Side-chain swaps in a nanobody against an Acorus Bet v I/Major latex protein domain-containing protein

Target sequence: MVAGVHTEEFTSTVSVEKLWKAGVDDAHNLLPTLLPHVITGVEVIEGSGGPGTLKKFTFTDVVEYKSLTDRVDIYDPANHLFKHSVVEGGLLGTKLKSLVFEIKVEAAGEGGCLVKVKAEYDSIDDSFPTAEEAAKITGNVVGMIKAVEGYLLAN

Starting nanobody, numbered sequentially along the chain: EVQLVESGGGLVQPGGSLRLSCAASGFTLRDYLLAWYRQAPGKGRELVAGISSDGRDHYADSVKGRFTISRDNAKNTLYLQMNSLRPEDTAVYYCAAFMTSGGPKSMKQHWGQGTLVTVSS

Predicted starting complex, target first:
Amino acid sequence: MVAGVHTEEFTSTVSVEKLWKAGVDDAHNLLPTLLPHVITGVEVIEGSGGPGTLKKFTFTDVVEYKSLTDRVDIYDPANHLFKHSVVEGGLLGTKLKSLVFEIKVEAAGEGGCLVKVKAEYDSIDDSFPTAEEAAKITGNVVGMIKAVEGYLLAN
Amino acid sequence: EVQLVESGGGLVQPGGSLRLSCAASGFTLRDYLLAWYRQAPGKGRELVAGISSDGRDHYADSVKGRFTISRDNAKNTLYLQMNSLRPEDTAVYYCAAFMTSGGPKSMKQHWGQGTLVTVSS
């Protein structure tokens, strides 16, 4: 049972296919170069991008935790739907019992896209997260996608 | 209008010190992750230092031990204290703010216009 959900969305002039390729397929290569103030590395531990793929994120000291490991749950390039769960590290075990993100990219406007990000979580303690804290959890993923968007707009 | 404005750049001799400031207007820095980047002539932009909303900091290896990032949320200002400056620290220094919280305003990145630091004898 999902205890809470937070969603964000934004539009971009970048095409669905470009944003998907860079923001989902190539993200593990791009993010350490785009966000070096937060991310020191993203390592693909297992898999090649489909369901079951494990990616370990490592962070600079500006982040309260040193690492987290994501598992790909859904990889659907035909519908531009990507779902992944934190399975180790991050807020898991200290603040959350579970944390799942969903990214959906849809065509919007003339040649652009609409990006939808959803965080689904189950908390260890009912006092976490506040609305502000929930927005920050989703905002971390939105921030990564927006860094990729900025890269695509500049190149 | 949302703005970040850097100041404190200038010409300094090797071994000298400078303190950069970055003042924000039109928004509050409190909840932002803040960073200093720099771009030397003919080079790409590189991270110098970052600081989280709760004061945790990180430094590029090239400046560790010489530079100190700090923030003053009451003054809505980010600082970079640069000591033991070297010619290779010559660059335009940019202030950046990265917000991850959601709500009616989507995640934002804000960048300043830059301030030039020249280290030359």

All structures and binding effects here are predictions from modelled interfaces, not measurements.

The first candidate swaps G to F at position 50 in CDR2 and T to Y at position 100 in CDR3, and predicted affinity falls far below that of the start. The original residues only graze the target, G50 at V62 and T100 at G139 and N140. The candidate has no reliable pose, perhaps because one or both rings lack room.

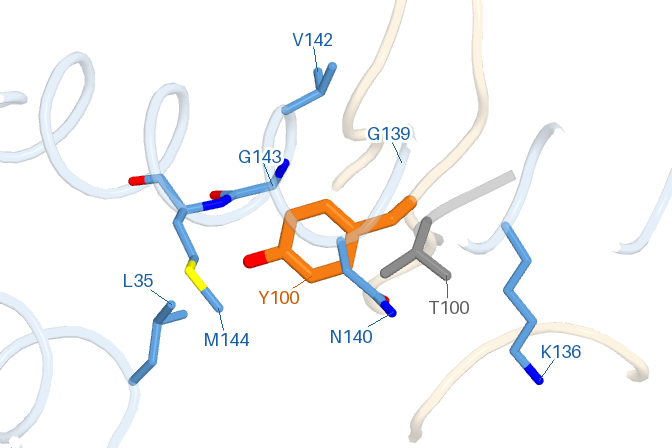
T to Y at position 100, overlaid on the earlier pose, with the old side chain gray, the new one orange and target residues, including G139 and N140, blue. These views use one predicted model apiece and draw its polar contacts as dashes; only those that persist from model to model count as bonds in the text.

For K to I at position 105 with M to E at position 107, both in CDR3, the predicted effect on binding is favorable. K105 has no stable partner, whereas I105 nestles against target L35, V38, I39, N140, G143 and M144 and makes a backbone hydrogen bond to N140. Position 107 trades contact with target G143 for V142 and a salt bridge to K146, although it lies near the target's like-charged E8. The pose shifts, and binder G103 loses its backbone hydrogen bond to E8. Covering a hydrophobic patch and pairing charges could both help, and both swaps are carried forward.

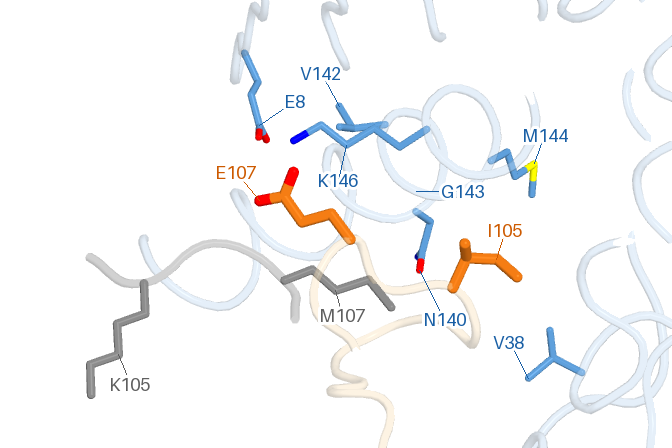
K to I at position 105 and M to E at position 107, with target V38, M144 and K146.

Swapping D to T at position 57 and G to R at position 102 improves predicted binding. Position 57 in CDR2 just brushes target D61 and V62 either way. In CDR3, G102 only skims target N140, while R102 forms a salt bridge with target E8 and rests against G139. That bridge is a plausible explanation, though neither swap is tested alone. Both join the best design so far.

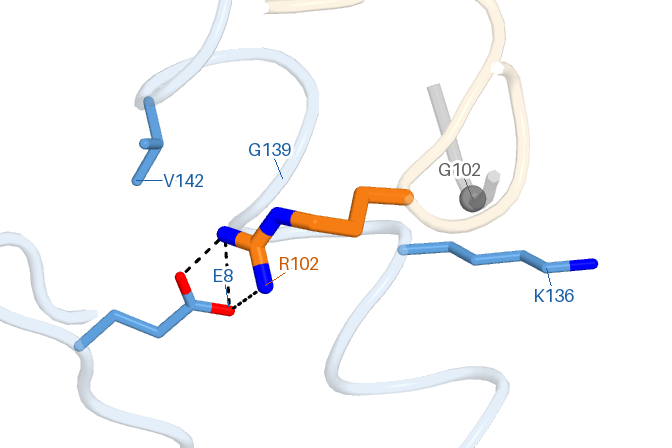
G to R at position 102, with target E8 and G139.

With G to H at position 103 and I to Y at position 105, predicted binding goes down. H103 loses glycine's light touch on target K136 and N140. Y105 lies against target E8 instead of the hydrophobic patch, suggesting that the ring fits poorly where isoleucine sat. Binder R102 also loses contact with target G139.

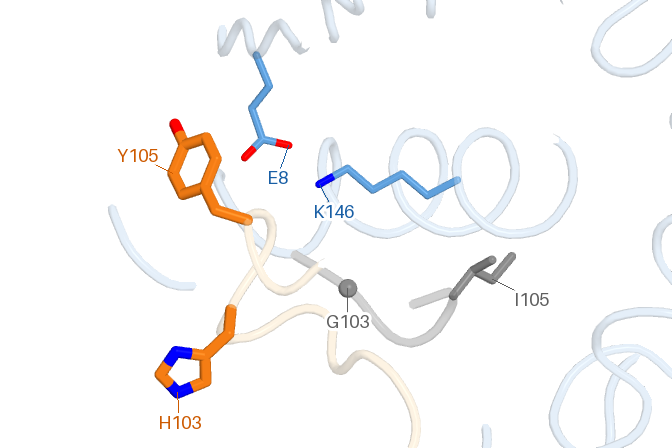
G to H at position 103 and I to Y at position 105, with target E8 and K146.

In this binder, G to S at position 103 with P to A at position 104 reduces modelled binding. P104 rests against target N140, but neither new residue holds a contact. Binder I105 also loses target L35 and I39, and R102 loses G139, so the swaps may disturb how the loop presents its side chains.

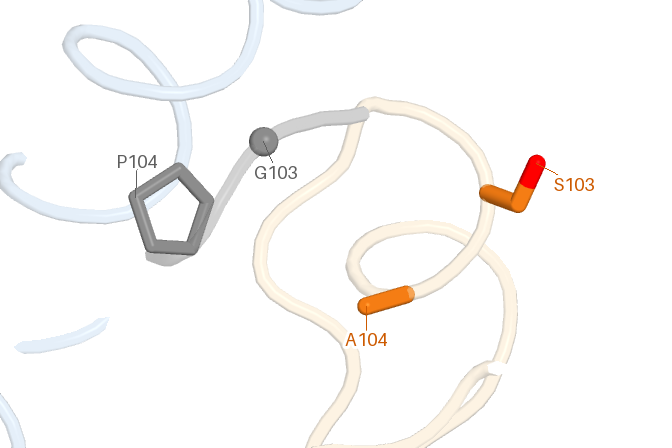
G to S at position 103 and P to A at position 104, with the old binder overlaid on the new pose.

A candidate with S to D at position 52 and R to D at position 102 has far lower predicted affinity than the best design so far. Beforehand, S52 touches target V62 and R102 pairs with target E8; afterwards, no pose can be trusted. Repulsion is plausible, since an acid replaces the partner of E8 and another arrives beside the target's acidic D61 to E64 stretch.

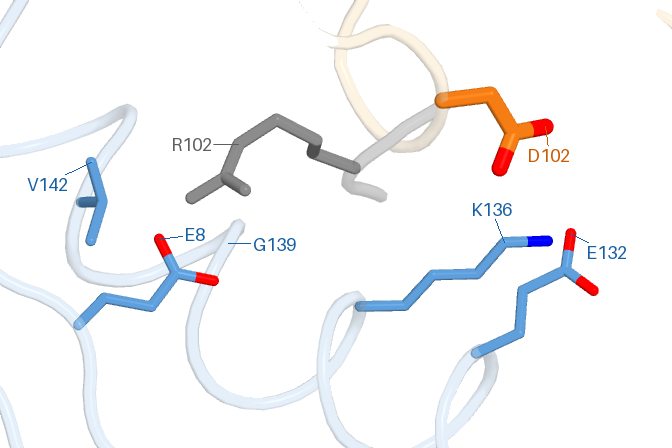
R to D at position 102, overlaid on the earlier pose, with target E8 and G139.

The computed effect of I to L at position 105 is unfavorable. Leucine keeps target V38, I39, N140 and M144 but gives up L35, G143 and the backbone hydrogen bond, while binder R102 loses target G139. The two side chains are alike in size and hydrophobicity, so the position of the branch appears to matter.

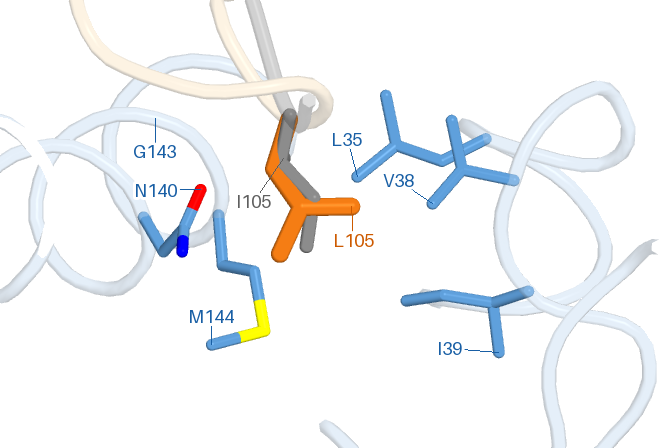
I to L at position 105, with target L35, V38, I39 and M144.

Swapping H to Q at position 58 in CDR2 greatly weakens predicted binding. H58 leans on target T60, and with glutamine the binder cannot be placed reliably. The flat ring may offer a fit that an amide cannot reproduce.

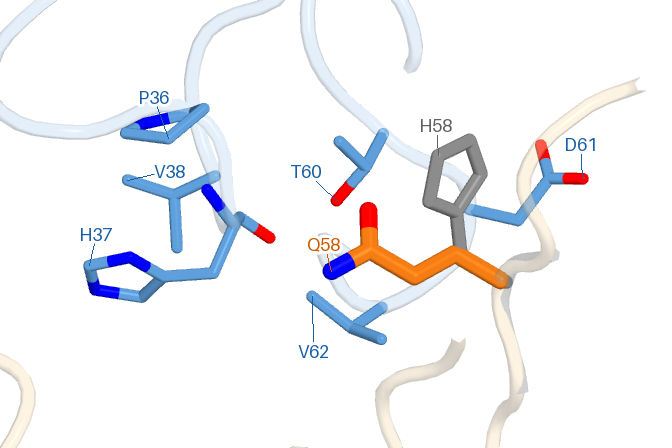
H to Q at position 58, overlaid on the earlier pose, with target T60, D61 and V62.

With L to T at position 33 in CDR1 and S to W at position 52, expected binding drops sharply. L33 lies against target H37 and V62, and S52 also meets V62. No dependable pose emerges. Threonine may supply too little hydrophobic surface, tryptophan may crowd the target loop, or both.

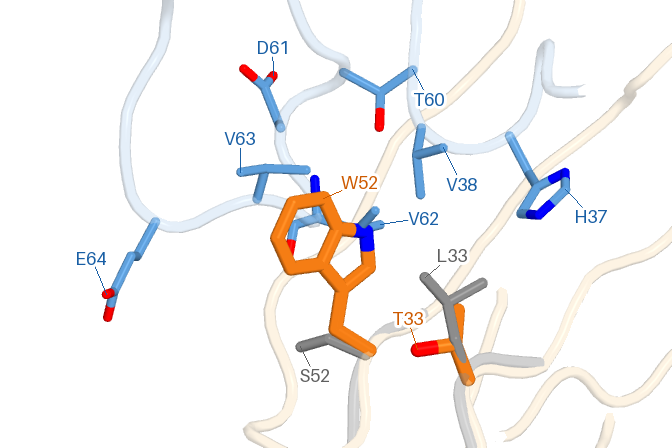
L to T at position 33 and S to W at position 52, overlaid on the earlier pose, with target H37 and V62.

In CDR2, I to F at position 51 greatly reduces predicted binding. I51 hardly reaches target V62, so lost contact does little to explain why the pose becomes uncertain. This position usually faces a nanobody's core, where a different side chain could distort the loop.

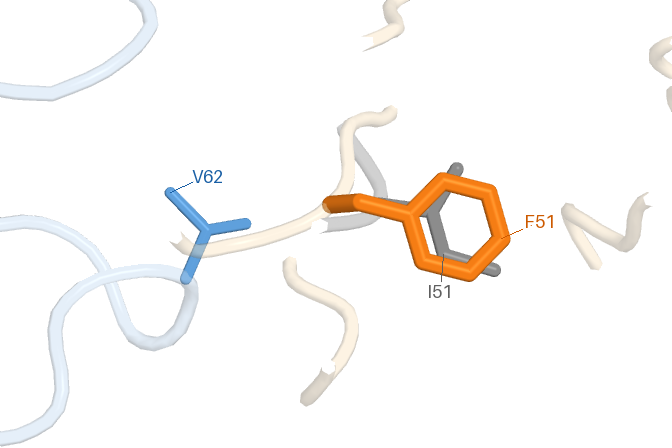
I to F at position 51, overlaid on the earlier pose, with target V62.

The candidate with H to N at position 58 has lower predicted affinity than the best design so far. N58 still meets target T60. Elsewhere, binder P104 gains target V63, and E107 comes near the target's like-charged E8. These mixed changes give no clear cause, though an amide again seems a poor substitute for the ring.

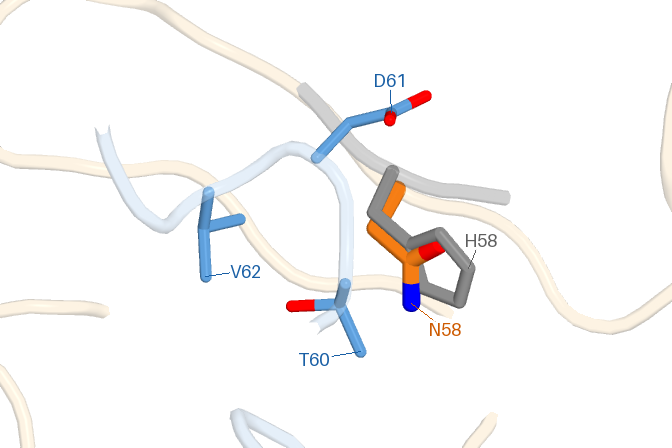
H to N at position 58, with target T60, D61 and V62.

For I to K at position 51 with R to M at position 56, the predicted effect is strongly unfavorable. Position 51 still grazes target V62, and M56 keeps V62 but loses arginine's contact with E64. Binder H58 gains a hydrogen bond to the target's D61 backbone, while I105 loses target I39. The cost may come from burying a lysine or from removing a positive charge beside an acidic loop.

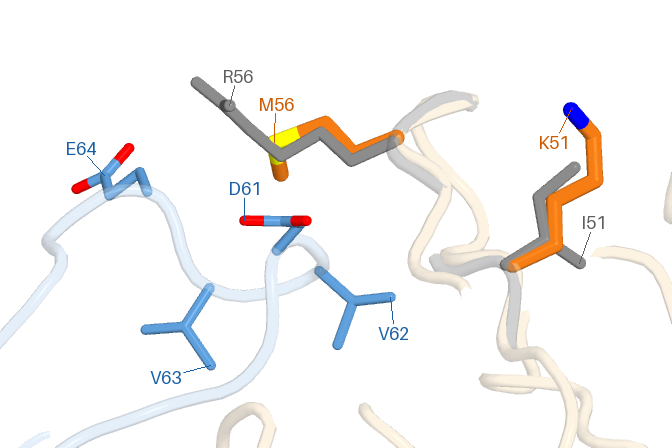
I to K at position 51 and R to M at position 56, with target V62 and E64.

Swapping F to H at position 98 and G to D at position 103, both in CDR3, weakens modelled binding. H98 keeps the contact with target H37 and adds a hydrogen bond to it, while D103 finds no lasting partner. The pose shifts, separating binder Y37, P104 and I105 from target P36, N140 and L35, respectively. The new bond apparently cannot repay the lost packing.

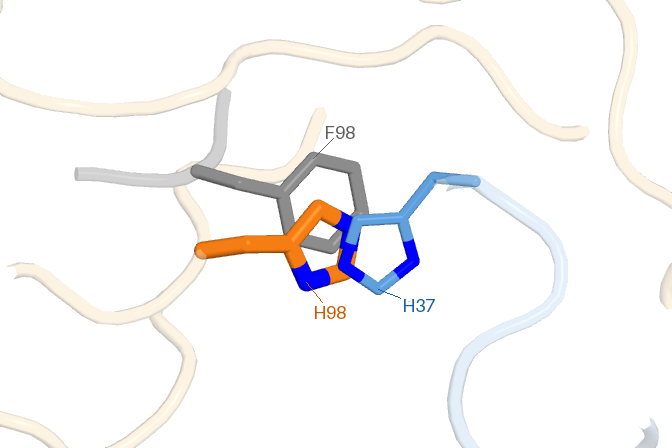
F to H at position 98, with target H37.

With S to T at position 53 in CDR2, predicted binding goes down. Neither residue touches the target consistently, so the contacts do not explain the result.

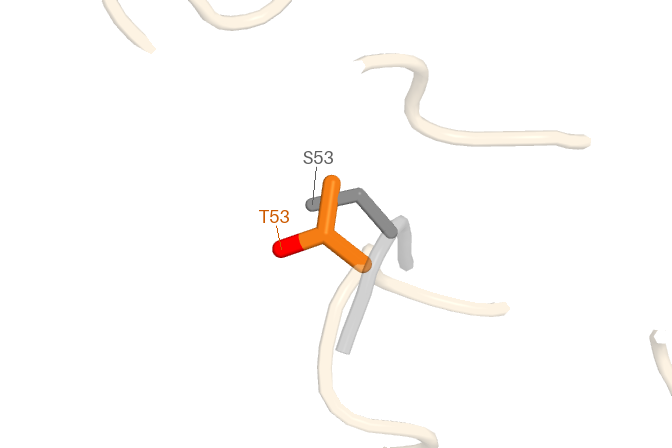
S to T at position 53, with no target residue near enough to draw.

In this binder, P to S at position 104 reduces expected binding. Serine gives up proline's contact with target N140, and binder R102 and I105 lose target G139 and I39, respectively. As with alanine, a small side chain may leave the loop poorly anchored.

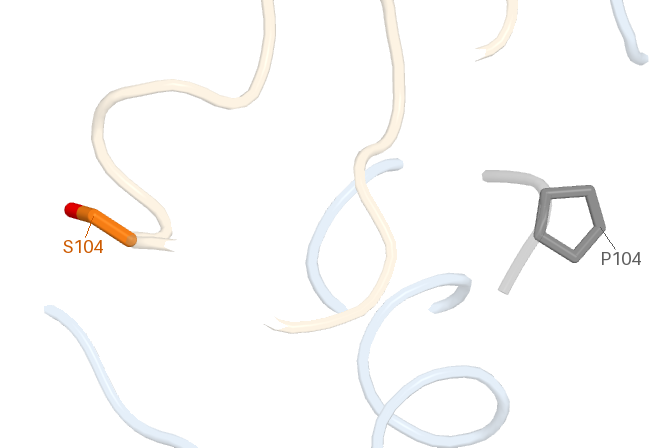
P to S at position 104, with the old binder overlaid on the new pose.

The candidate with P to F at position 104 has far higher predicted affinity than the best design so far. Where proline meets only target N140, F104 also reaches V38, F59, V63 and Y65 and adds a backbone hydrogen bond to N140. Binder R102 loses target G139, but the ring's fit among hydrophobic and aromatic neighbours probably outweighs that. The swap is kept.

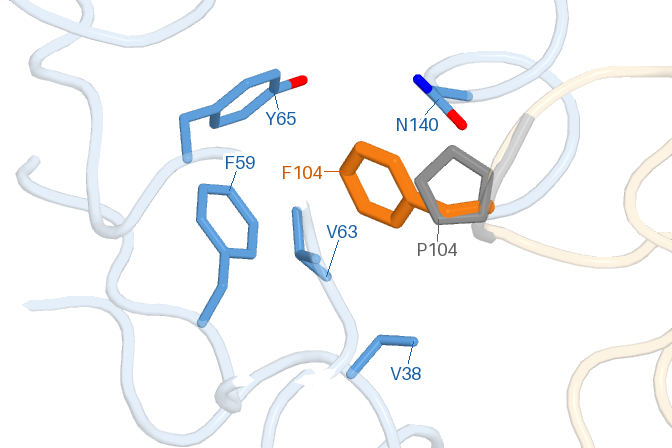
P to F at position 104, with target V38, F59, V63, Y65 and N140.

This candidate is the best overall. It carries T57, R102, F104, I105 and E107, has a confidently modelled interface, and is predicted to bind far better than the start.

Its sequence: EVQLVESGGGLVQPGGSLRLSCAASGFTLRDYLLAWYRQAPGKGRELVAGISSDGRTHYADSVKGRFTISRDNAKNTLYLQMNSLRPEDTAVYYCAAFMTSRGFISEKQHWGQGTLVTVSS

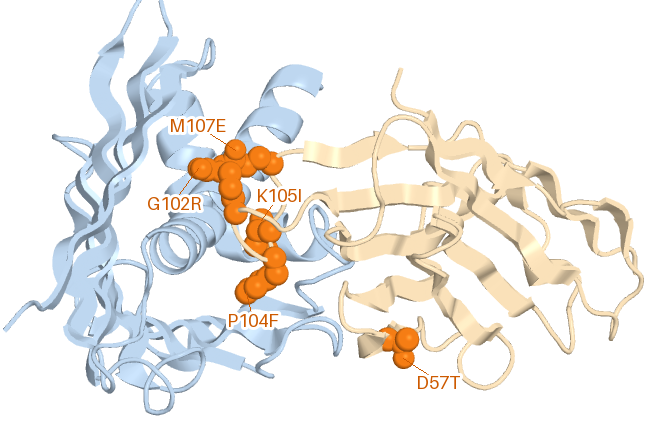
The whole complex, with the target pale blue, the binder pale orange and the side chains that differ from the start as orange spheres.

Against this target, the predictions favor a hydrophobic pair in CDR3. Phenylalanine at position 104 reaches target V38, F59, V63 and Y65, isoleucine at 105 covers L35, V38, I39 and M144, and both make backbone hydrogen bonds to N140. Complementary charges flank them, with binder R102 facing target E8 and binder E107 facing target K146, although neither is tested alone.

The predictions also favor keeping the surface that holds the target's loops. Binder L33, F98 and framework Y37 and L47 supply hydrophobic or aromatic side chains around target P36 and H37, while the binder's small S52, positive R56 and H58 ring meet target T60 to V62.

They disfavor leucine at 105, serine at 104, amides at 58, and even swaps with little direct contact, such as phenylalanine at 51 or threonine at 53. Less certainly, because those swaps come in pairs, they argue against replacing G103, placing acids at 52 or 102, and adding large rings at 50, 52, 100 or 105.